Nineteen Rounds of Edits on a Minibinder Surface

The target is a cyclic nucleotide-binding domain-containing protein from Adonisia turfae, and the binder is a minibinder of 66 residues.

Target sequence: METLNLFIHPADFVTVNAGDIIFEQDQVSETLYVLIEGEVVIQRDGENMVTLGPKTILGEMAILENRPHFASAIAKTICQLIPISQERFRFLVEQTPNFAFDMMAMMAERLHQMNIKAIEA

Starting binder: SEEMREHMREIVRLALEFIEEAKEEGKADADDLEELYSQWSEILDILNSDELSEEEIEMMYIQLMA

Predicted starting complex, target first:
């Protein structure tokens, strides 16, 4: 599944420039993000680990598990993001179940893309 | 690490339970939920295998936890 079925108001979009930090490793936040356009580098302990493209979600596990961000997210290009507060996230999950399912599909697809590479090699 | 692998297994198990409850409660299209269940079930199978290097486990964990 590669299509996001988000029920989020378009006026929530924010733009960040290349090099901007979206969130930092070990920081506590109450906001997660949907990456609509652009590329984001995931950095841990000063190392660039993976670059994520559009149509994915960032920072959700820190919210779901109530713990600090495991890694930093840094814009590689200009990006369009939808920030979702923890409070709004809970509302969306409760009132719009497909939001949760779309999030889970994005997460699974991200993990599967890694394993498809391993299998085909 | 084994802690990362086990943490990922725990997350996947909770995801599978969430999907099963959604199917029982009719919260979304049953075929869509079954596809989602299959995607997460495949991830669990990979985590239970010995096919992953420690580096691959770490990369999966980073992608999941980012």
């Amino acid at each position: 599944m590669e299509t996001l079925n988000l029920f989020i108001h378009p006026a929530d979009f924010v733009t960040v420039n290349a090099g901007d930090i979206i969130f930092e490793q070990d920081q506590v936040s109450e906001t997660l993000y949907v990456l609509i356009e652009g590329e984001v580098v995931i950095q841990r302990d000063g190392e660039n680990m993976v670059t994520l493209g559009p149509k994915t979600i960032l920072g959700e596990m820190a919210i779901l598990e109530n713990r600090p961000h495991f890694a930093s997210a840094i814009a590689k290009t200009i990006c369009q993001l939808i920030p979702i507060s923890q409070e709004r996230f809970r509302f969306l999950v409760e009132q719009t179940p497909n939001f949760a399912f779309d999030m889970m599909a994005m997460m699974a697809e991200r993990l599967h893309q890694m394993n498809i590479k391993a299998i085909e090699a | 690490s084994e802690e990362m692998r086990e943490h990922m297994r725990e997350i996947v198990r909770l995801a599978l339970e969430f999907i099963e409850e959604a199917k029982e409660e009719g919260k979304a299209d049953a075929d869509d939920l079954e596809e989602l269940y299959s995607q997460w079930s495949e991830i669990l199978d990979i985590l239970n295998s010995d096919e992953l290097s420690e580096e691959e486990i770490e990369m999966m964990y980073i992608q999941l936890m980012a």

Every effect I report rests on an interface score calculated by a structure prediction model, and the structures are modelled too, so nothing here was measured and real binding remains unknown.

The first variant carried Q63W, on the binder's helix 3. It was expected to be a weaker binder than the starting design, which stayed the current lead. Q63 had packed against the target's V50 and R110, and its backbone had hydrogen-bonded to R110. W63 reached more of the target, adding L52 and M114, but that backbone bond was gone. The larger ring may have cost more in fit than it gained in contact.

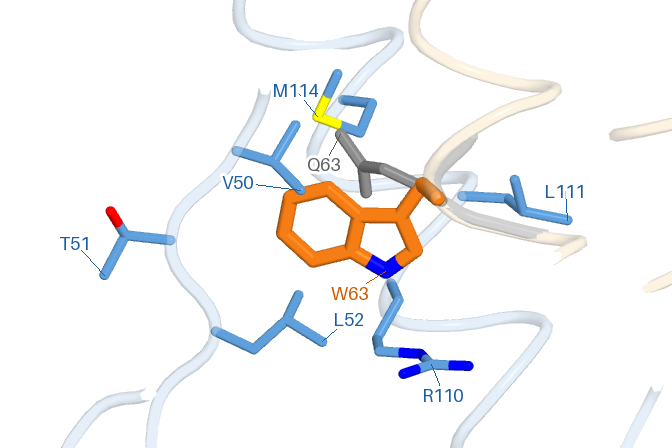
Q63W beside the target's V50, L52, R110 and M114, with the old side chain in gray, the new one in orange and the target's residues in blue. These views use one predicted model apiece and draw its polar contacts as dashes; only those that persist from model to model count as bonds in the text.

Next came R9K, on helix 1. This variant scored level with the current lead, which was kept. Neither R9 nor K9 had a steady contact with the target, and both side chains are positively charged, so a near-zero effect is what one would expect.

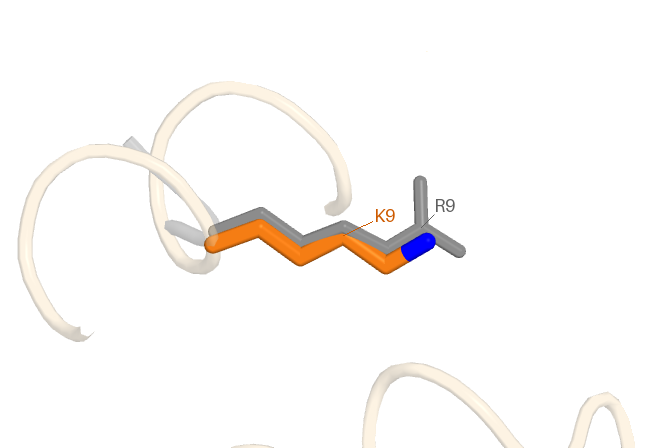
R9K on the binder, with no target residue close enough to be drawn.

The third variant was W40F, on helix 2. It scored below the current lead and was not carried forward. W40 had packed on the target's M104, M107 and A108, and its side chain had hydrogen-bonded to the backbone of M104. F40 kept only M104 and A108. Phenylalanine has no polar group to make that hydrogen bond, and it is smaller, which probably explains the loss. A new contact from the binder's M60 to the target's L111 did not make up for it.

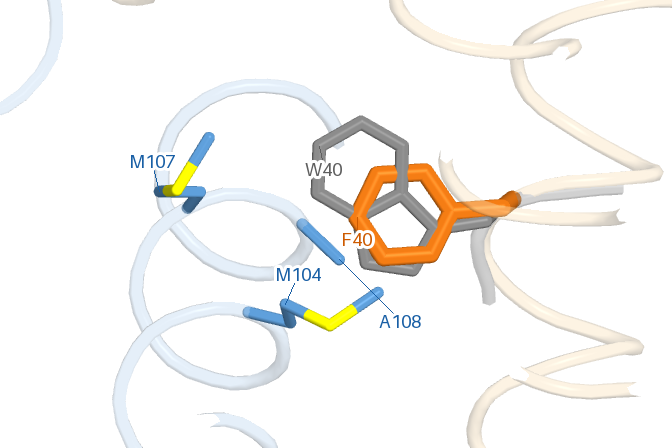
W40F beside the target's M104, M107 and A108.

A fourth variant combined L36V + W40Y on helix 2 with Y61F + M65I on helix 3. It was expected to be a far weaker binder, and the current lead stood. In the lead, L36 packed on the target's F101, M104 and A105, W40 sat on M104, M107 and A108, Y61 met F70, and M65 covered M61 and F70. For the variant, the model could not place any of the four new side chains reliably. The contacts therefore can't say which mutation did the damage.

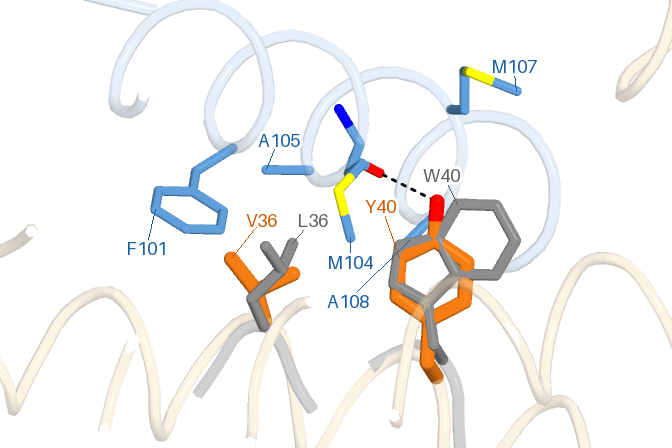
W40Y and L36V near the target's F101, M104, A105, M107 and A108.

Then M4W, on helix 1, was paired with K27E, in the loop after that helix. The pair came out about even with the current lead, which did not change. W4 packed on the target's F70, where M4 had made only marginal contact. E27 held on to F101 but lost P97. A gain at one end and a loss at the other may have cancelled, though the two were never separated.

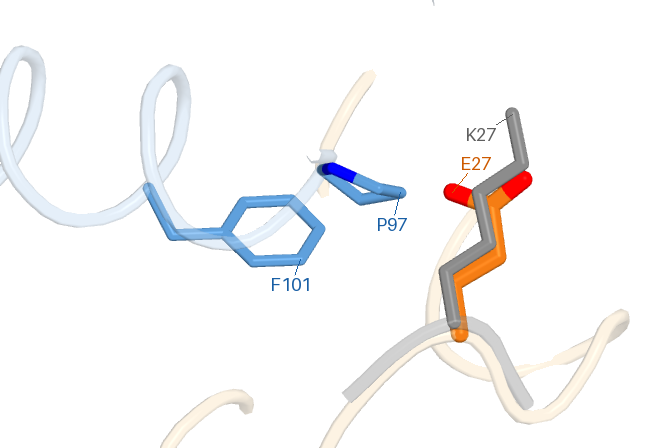
K27E near the target's P97 and F101.

The sixth variant joined A15F on helix 1, E51K in the loop between helices 2 and 3, and I62L + Q63L on helix 3. It scored above the current lead and replaced it. F15 packed on the target's M104 and M107, where A15 had only grazed M104. L62 kept I42, M49 and F70 and added R44. L63 packed on V50, L111 and M114, and its backbone still hydrogen-bonded to R110. K51 came near I119 without settling on it. More nonpolar surface against a largely nonpolar patch is a plausible reason, but the four mutations arrived together and none can claim the credit.

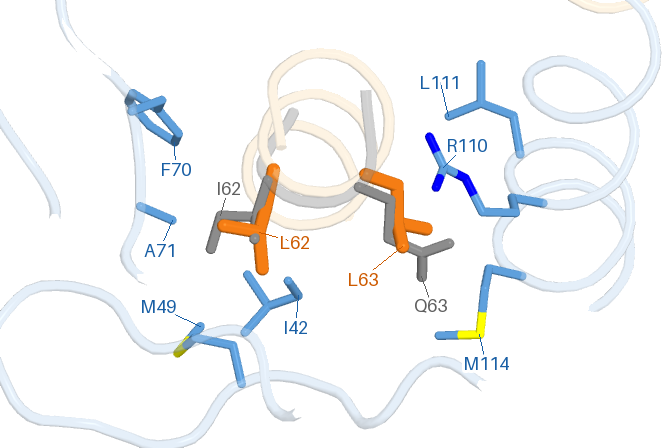
Q63L and I62L among the target's I42, M49, F70, A71, R110, L111 and M114.

From that new lead, one variant took F18M on helix 1, L36V on helix 2, and E56Y + M60Q on helix 3. It was expected to bind more weakly, and the lead was retained. F18 had packed on the target's A100, F101 and M104, while M18 kept only M104. V36 held M104 and A105 but let go of F101. On helix 3, Y56 and Q60 each gained a hydrogen bond to N115. Those polar gains apparently did not offset the thinner nonpolar cover over F101, though the mutations can't be told apart.

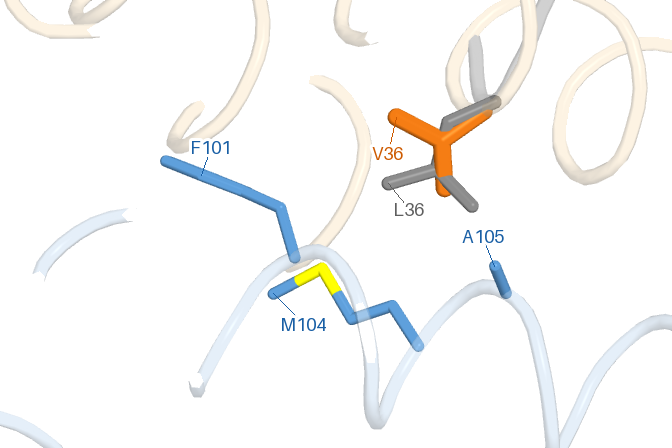
L36V beside the target's F101, M104 and A105.

M65H followed, alone, near the end of helix 3. This variant scored above the current lead and became the new one. M65 had packed on the target's M61 and F70. H65 kept both and added a hydrogen bond to E65. Histidine can pair with an acidic side chain in a way methionine cannot, and that is the likely source of the gain. With no other mutation present, the effect belongs to this position.

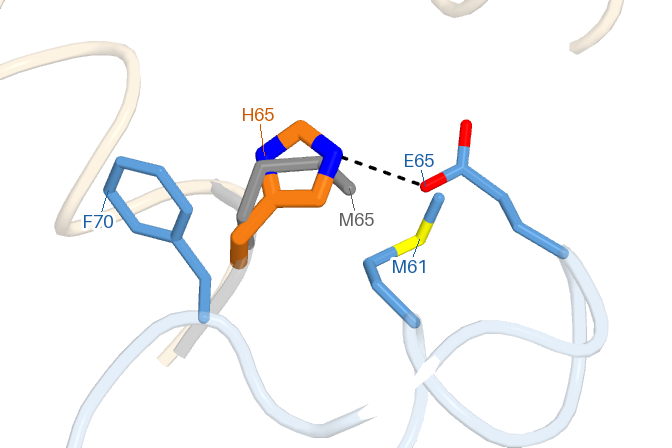
M65H beside the target's M61, E65 and F70.

The ninth variant brought H7S on helix 1, L36E on helix 2, and M60Y + Y61W on helix 3. Its score fell far below the current lead, which stayed in place. S7 lost the hydrogen bond that H7 had made to the target's E65. E36 kept F101 and A105 but not M104. Y60 gained a firm contact with L111, and W61 still packed on F70. A negative charge at position 36, in a mostly nonpolar area, may well have hurt, but the blame can't be divided among the four.

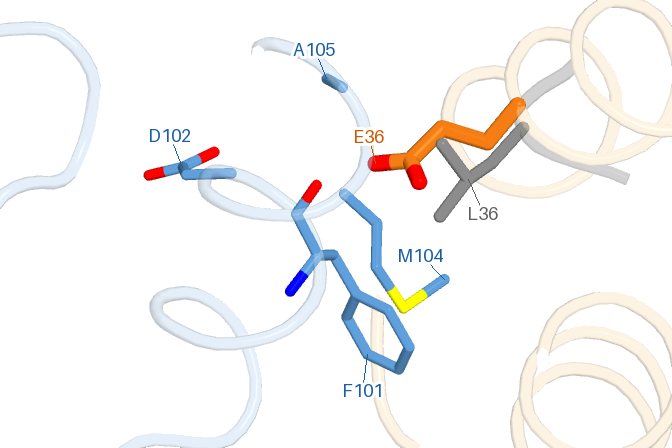
L36E near the target's F101, D102, M104 and A105.

Next was F15T on helix 1 with I46L on helix 2. The pair was expected to be a weaker binder than the current lead, so neither mutation was kept. F15 had packed on the target's M104 and M107, and T15 reached only M104. At position 46 the change was small: a marginal contact with N115 became a marginal one with I119. The smaller, more polar threonine is the likelier culprit, although the two were not tested apart.

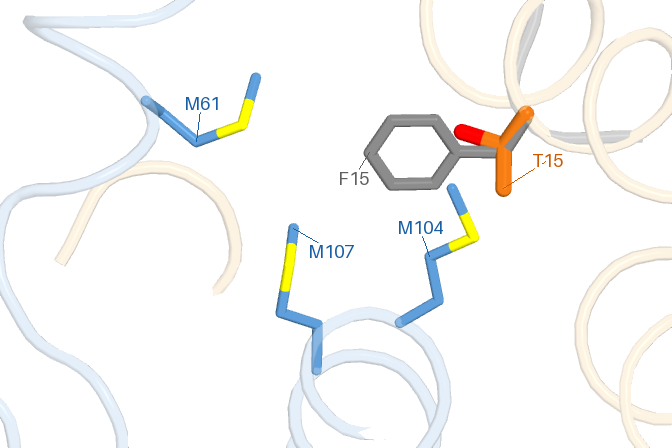
F15T beside the target's M61, M104 and M107.

The following variant held L33V + L36P on helix 2 and Y61M + L64E on helix 3. It scored far below the current lead, and the lead carried on. V33 still packed on the target's F101 and M61 still packed on F70. P36, however, kept only a marginal contact with F101, having lost M104 and A105. E64 packed on M107 and L111 but lost the backbone hydrogen bond to R110. Proline tends to disrupt a helix, which may explain part of the large drop. The rest stays unassigned.

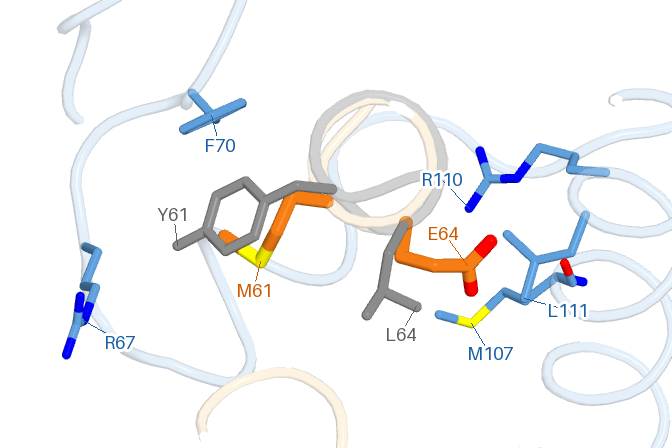
L64E and Y61M near the target's R67, F70, M107, R110 and L111.

Another set of four came next: L33F, L36F and E42K on helix 2, and L64M on helix 3. This variant was predicted to bind more weakly and was set aside. F33 had no steady contact, where L33 had packed on the target's F101. F36 kept F101 and A105 but lost M104. M64 added M107 but gave up the backbone hydrogen bond to R110. W40, itself unchanged, lost its bond to the backbone of M104. Perhaps the bulkier phenylalanines crowded helix 2, but the set doesn't isolate a cause.

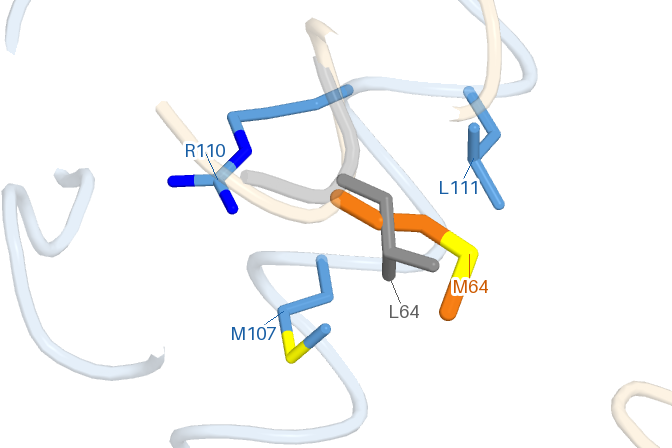
L64M beside the target's M107, R110 and L111.

F18Y on helix 1 then came together with Q39I on helix 2. The pair scored above the current lead and took its place. Y18 packed on the target's A100, F101 and M104, exactly as F18 had. I39 made only marginal contact with A108, where Q39 had packed on it. On paper, then, contact was slightly reduced, and the contacts don't explain the improvement. Nor can it be credited to either mutation alone.

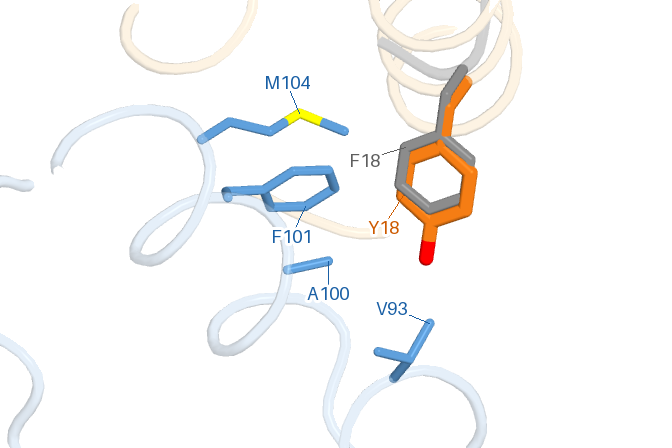
F18Y beside the target's V93, A100, F101 and M104.

On top of that lead, a variant combined I11R + Y18R + A22T on helix 1 with Y61I on helix 3. It was expected to be a far weaker binder, and the lead was unchanged. I11 had packed on the target's M61, Y18 on A100, F101 and M104, A22 on F101, and Y61 on F70. None of the replacements was placed with confidence. Two added positive charges facing nonpolar residues are a reasonable suspicion, not a demonstrated cause.

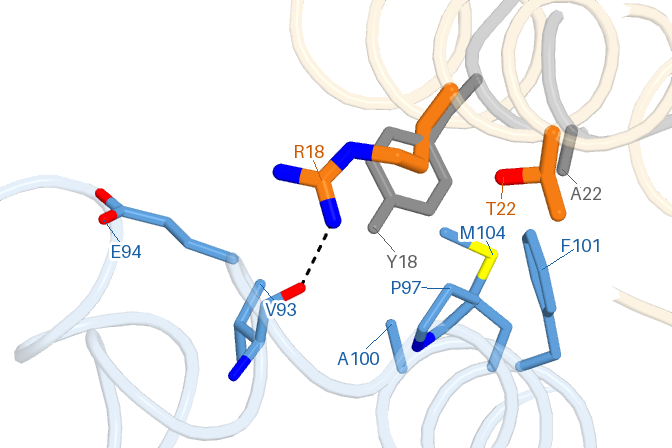
Y18R and A22T near the target's V93, E94, P97, A100, F101 and M104.

The next variant took F15L on helix 1, M60W + L63R on helix 3, and A66S at the binder's last residue. Its score dropped far below the current lead, which was kept. L15 lost the target's M107. W60 moved from M114 to L111 and N115. R63 gave up V50, L111 and the backbone hydrogen bond to R110, while S66 kept its backbone bond to G59. Setting arginine against the target's own R110 puts two positive charges together, a likely penalty, though not the only candidate.

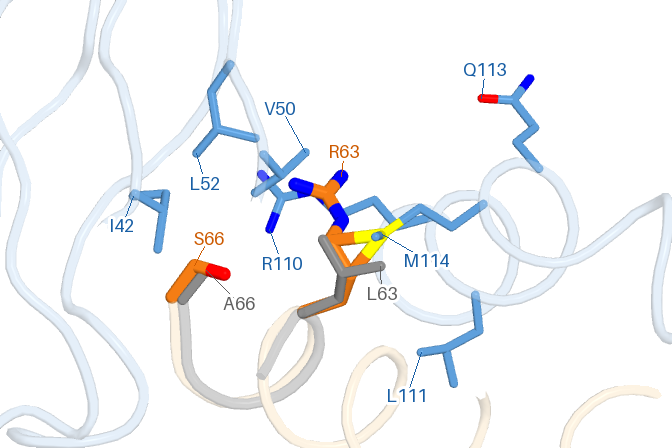
A66S and L63R near the target's I42, V50, L52, R110, L111, Q113 and M114.

After it came H7W on helix 1, K27E in the loop, I39V on helix 2 and L62K on helix 3. This variant, too, was expected to bind far more weakly, and the lead held. W7 kept the hydrogen bond to the target's E65 and also packed on M61. E27 stayed on P97, and V39 remained marginal. K62 kept M49 and F70 but lost I42 and R44. Lysine brings a positive charge to a spot that includes the target's R44, so it is a fair suspect within the group.

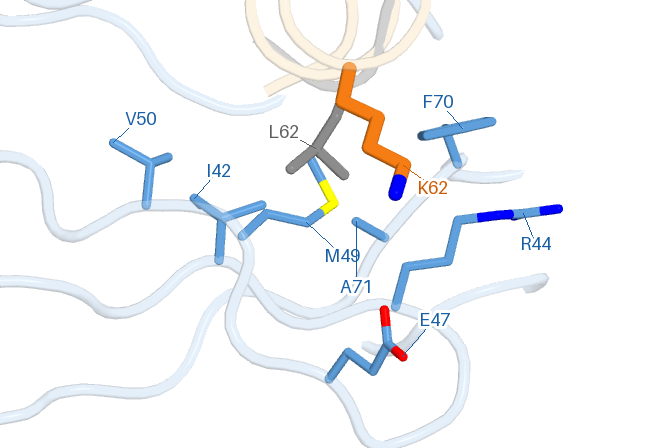
L62K among the target's I42, R44, E47, M49, V50, F70 and A71.

I11N on helix 1 was then joined with W40Y on helix 2. The result scored far below the current lead, and neither mutation was carried forward. N11 still packed on the target's M61 and gained a hydrogen bond to E65, but the binder's H65 lost its own bond to E65. Y40 kept a hydrogen bond to the backbone of M104 and added one to that of A108, yet lost M107 and L111. Tyrosine's smaller ring system probably covers too little here, even with the hydrogen bonding preserved.

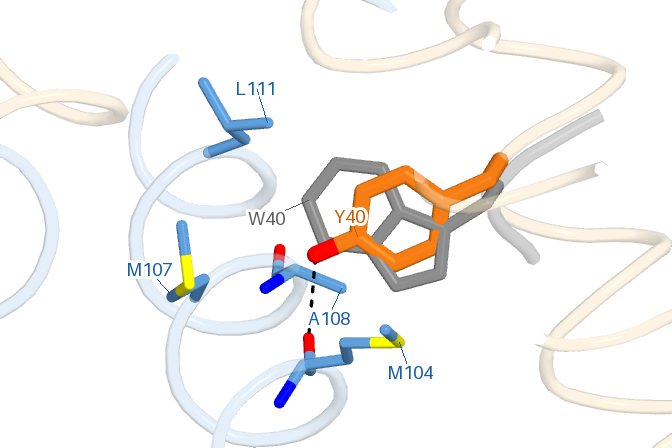
W40Y beside the target's M104, M107, A108 and L111.

Then H7Y, on helix 1, was paired with L62V, on helix 3. The variant was expected to be a weaker binder, and the lead stayed. Y7 kept the hydrogen bond to the target's E65 and packed on it as well. V62 held M49 and F70 but lost I42 and R44. Valine is shorter than leucine, which could account for the lost reach and some of the lower score.

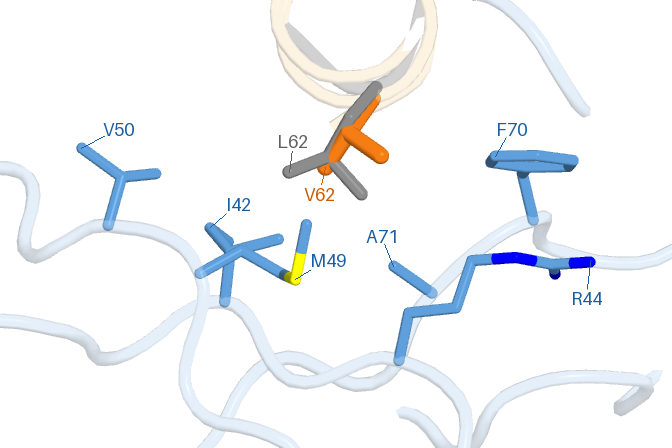
L62V among the target's I42, R44, M49, V50, F70 and A71.

D32Y and L36I, both on helix 2, made up the last variant. It scored about the same as the current lead, which was not replaced. Y32 packed on the target's F101 and hydrogen-bonded to D102, where D32 had no steady contact. I36 kept M104 and A105 but lost F101. New contacts at one position and a loss at the other may have balanced out.

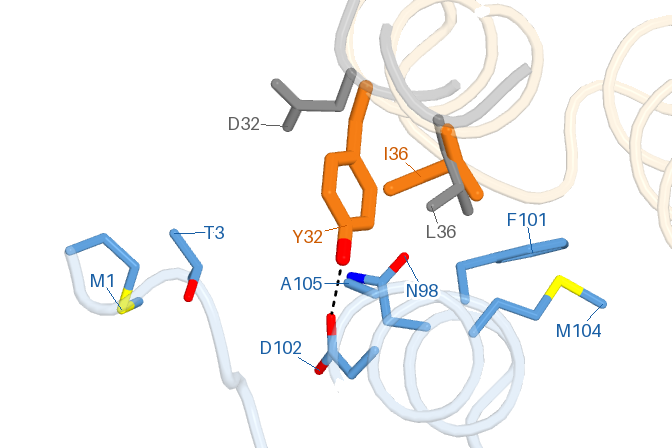
L36I and D32Y near the target's M1, T3, N98, F101, D102, M104 and A105.

The overall best was therefore the variant that introduced F18Y + Q39I. It also carried A15F, E51K, I62L, Q63L and M65H, and it scored far above the starting design.

Best design: SEEMREHMREIVRLFLEYIEEAKEEGKADADDLEELYSIWSEILDILNSDKLSEEEIEMMYLLLHA

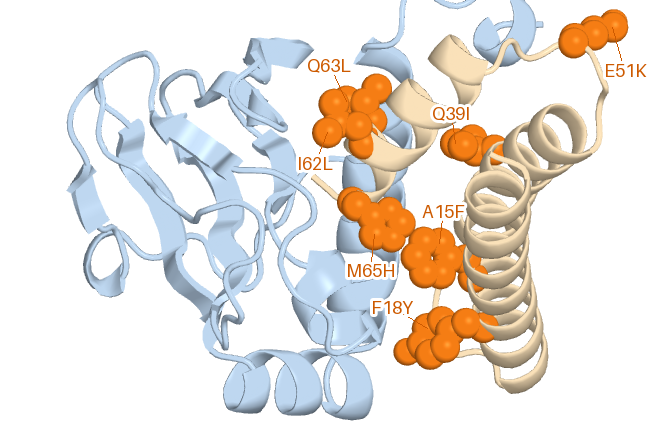
The whole final complex, with the target in pale blue, the binder in pale orange and the side chains that differ from the start as orange spheres.

So what does this target want from a binder? The predictions favor broad nonpolar cover over its helices, around F101, M104, M107, A108 and L111. Position 40 is the clearest case. Tryptophan was best there: phenylalanine alone lowered the score, and both variants with tyrosine did far worse, though in company. Position 36 favors leucine, with isoleucine tolerated alongside D32Y. Valine, glutamate, proline and phenylalanine appeared there only in losing groups. Position 18 suits an aromatic residue, and position 15 seems to suit phenylalanine, but every test at both came in combination.

Against the target's strands and F70, leucine at position 62 looks best, since valine and lysine both sat in weaker variants. At position 63, leucine kept the backbone bond to R110, whereas tryptophan and arginine lost it. Position 65 offers the best-supported polar lesson: histidine there, facing the target's E65, improved the score by itself.

What the predictions advise against is charge facing the nonpolar patches, side chains too small to cover them, and trading a snug fit for sheer size. Extra hydrogen bonds or contacts did not guarantee a better score. Position 9, which touches nothing, could change from arginine to lysine freely. Much of the remaining advice rests on grouped mutations, so single changes at positions 15, 18, 36, 62 and 63 would be the most useful to test next.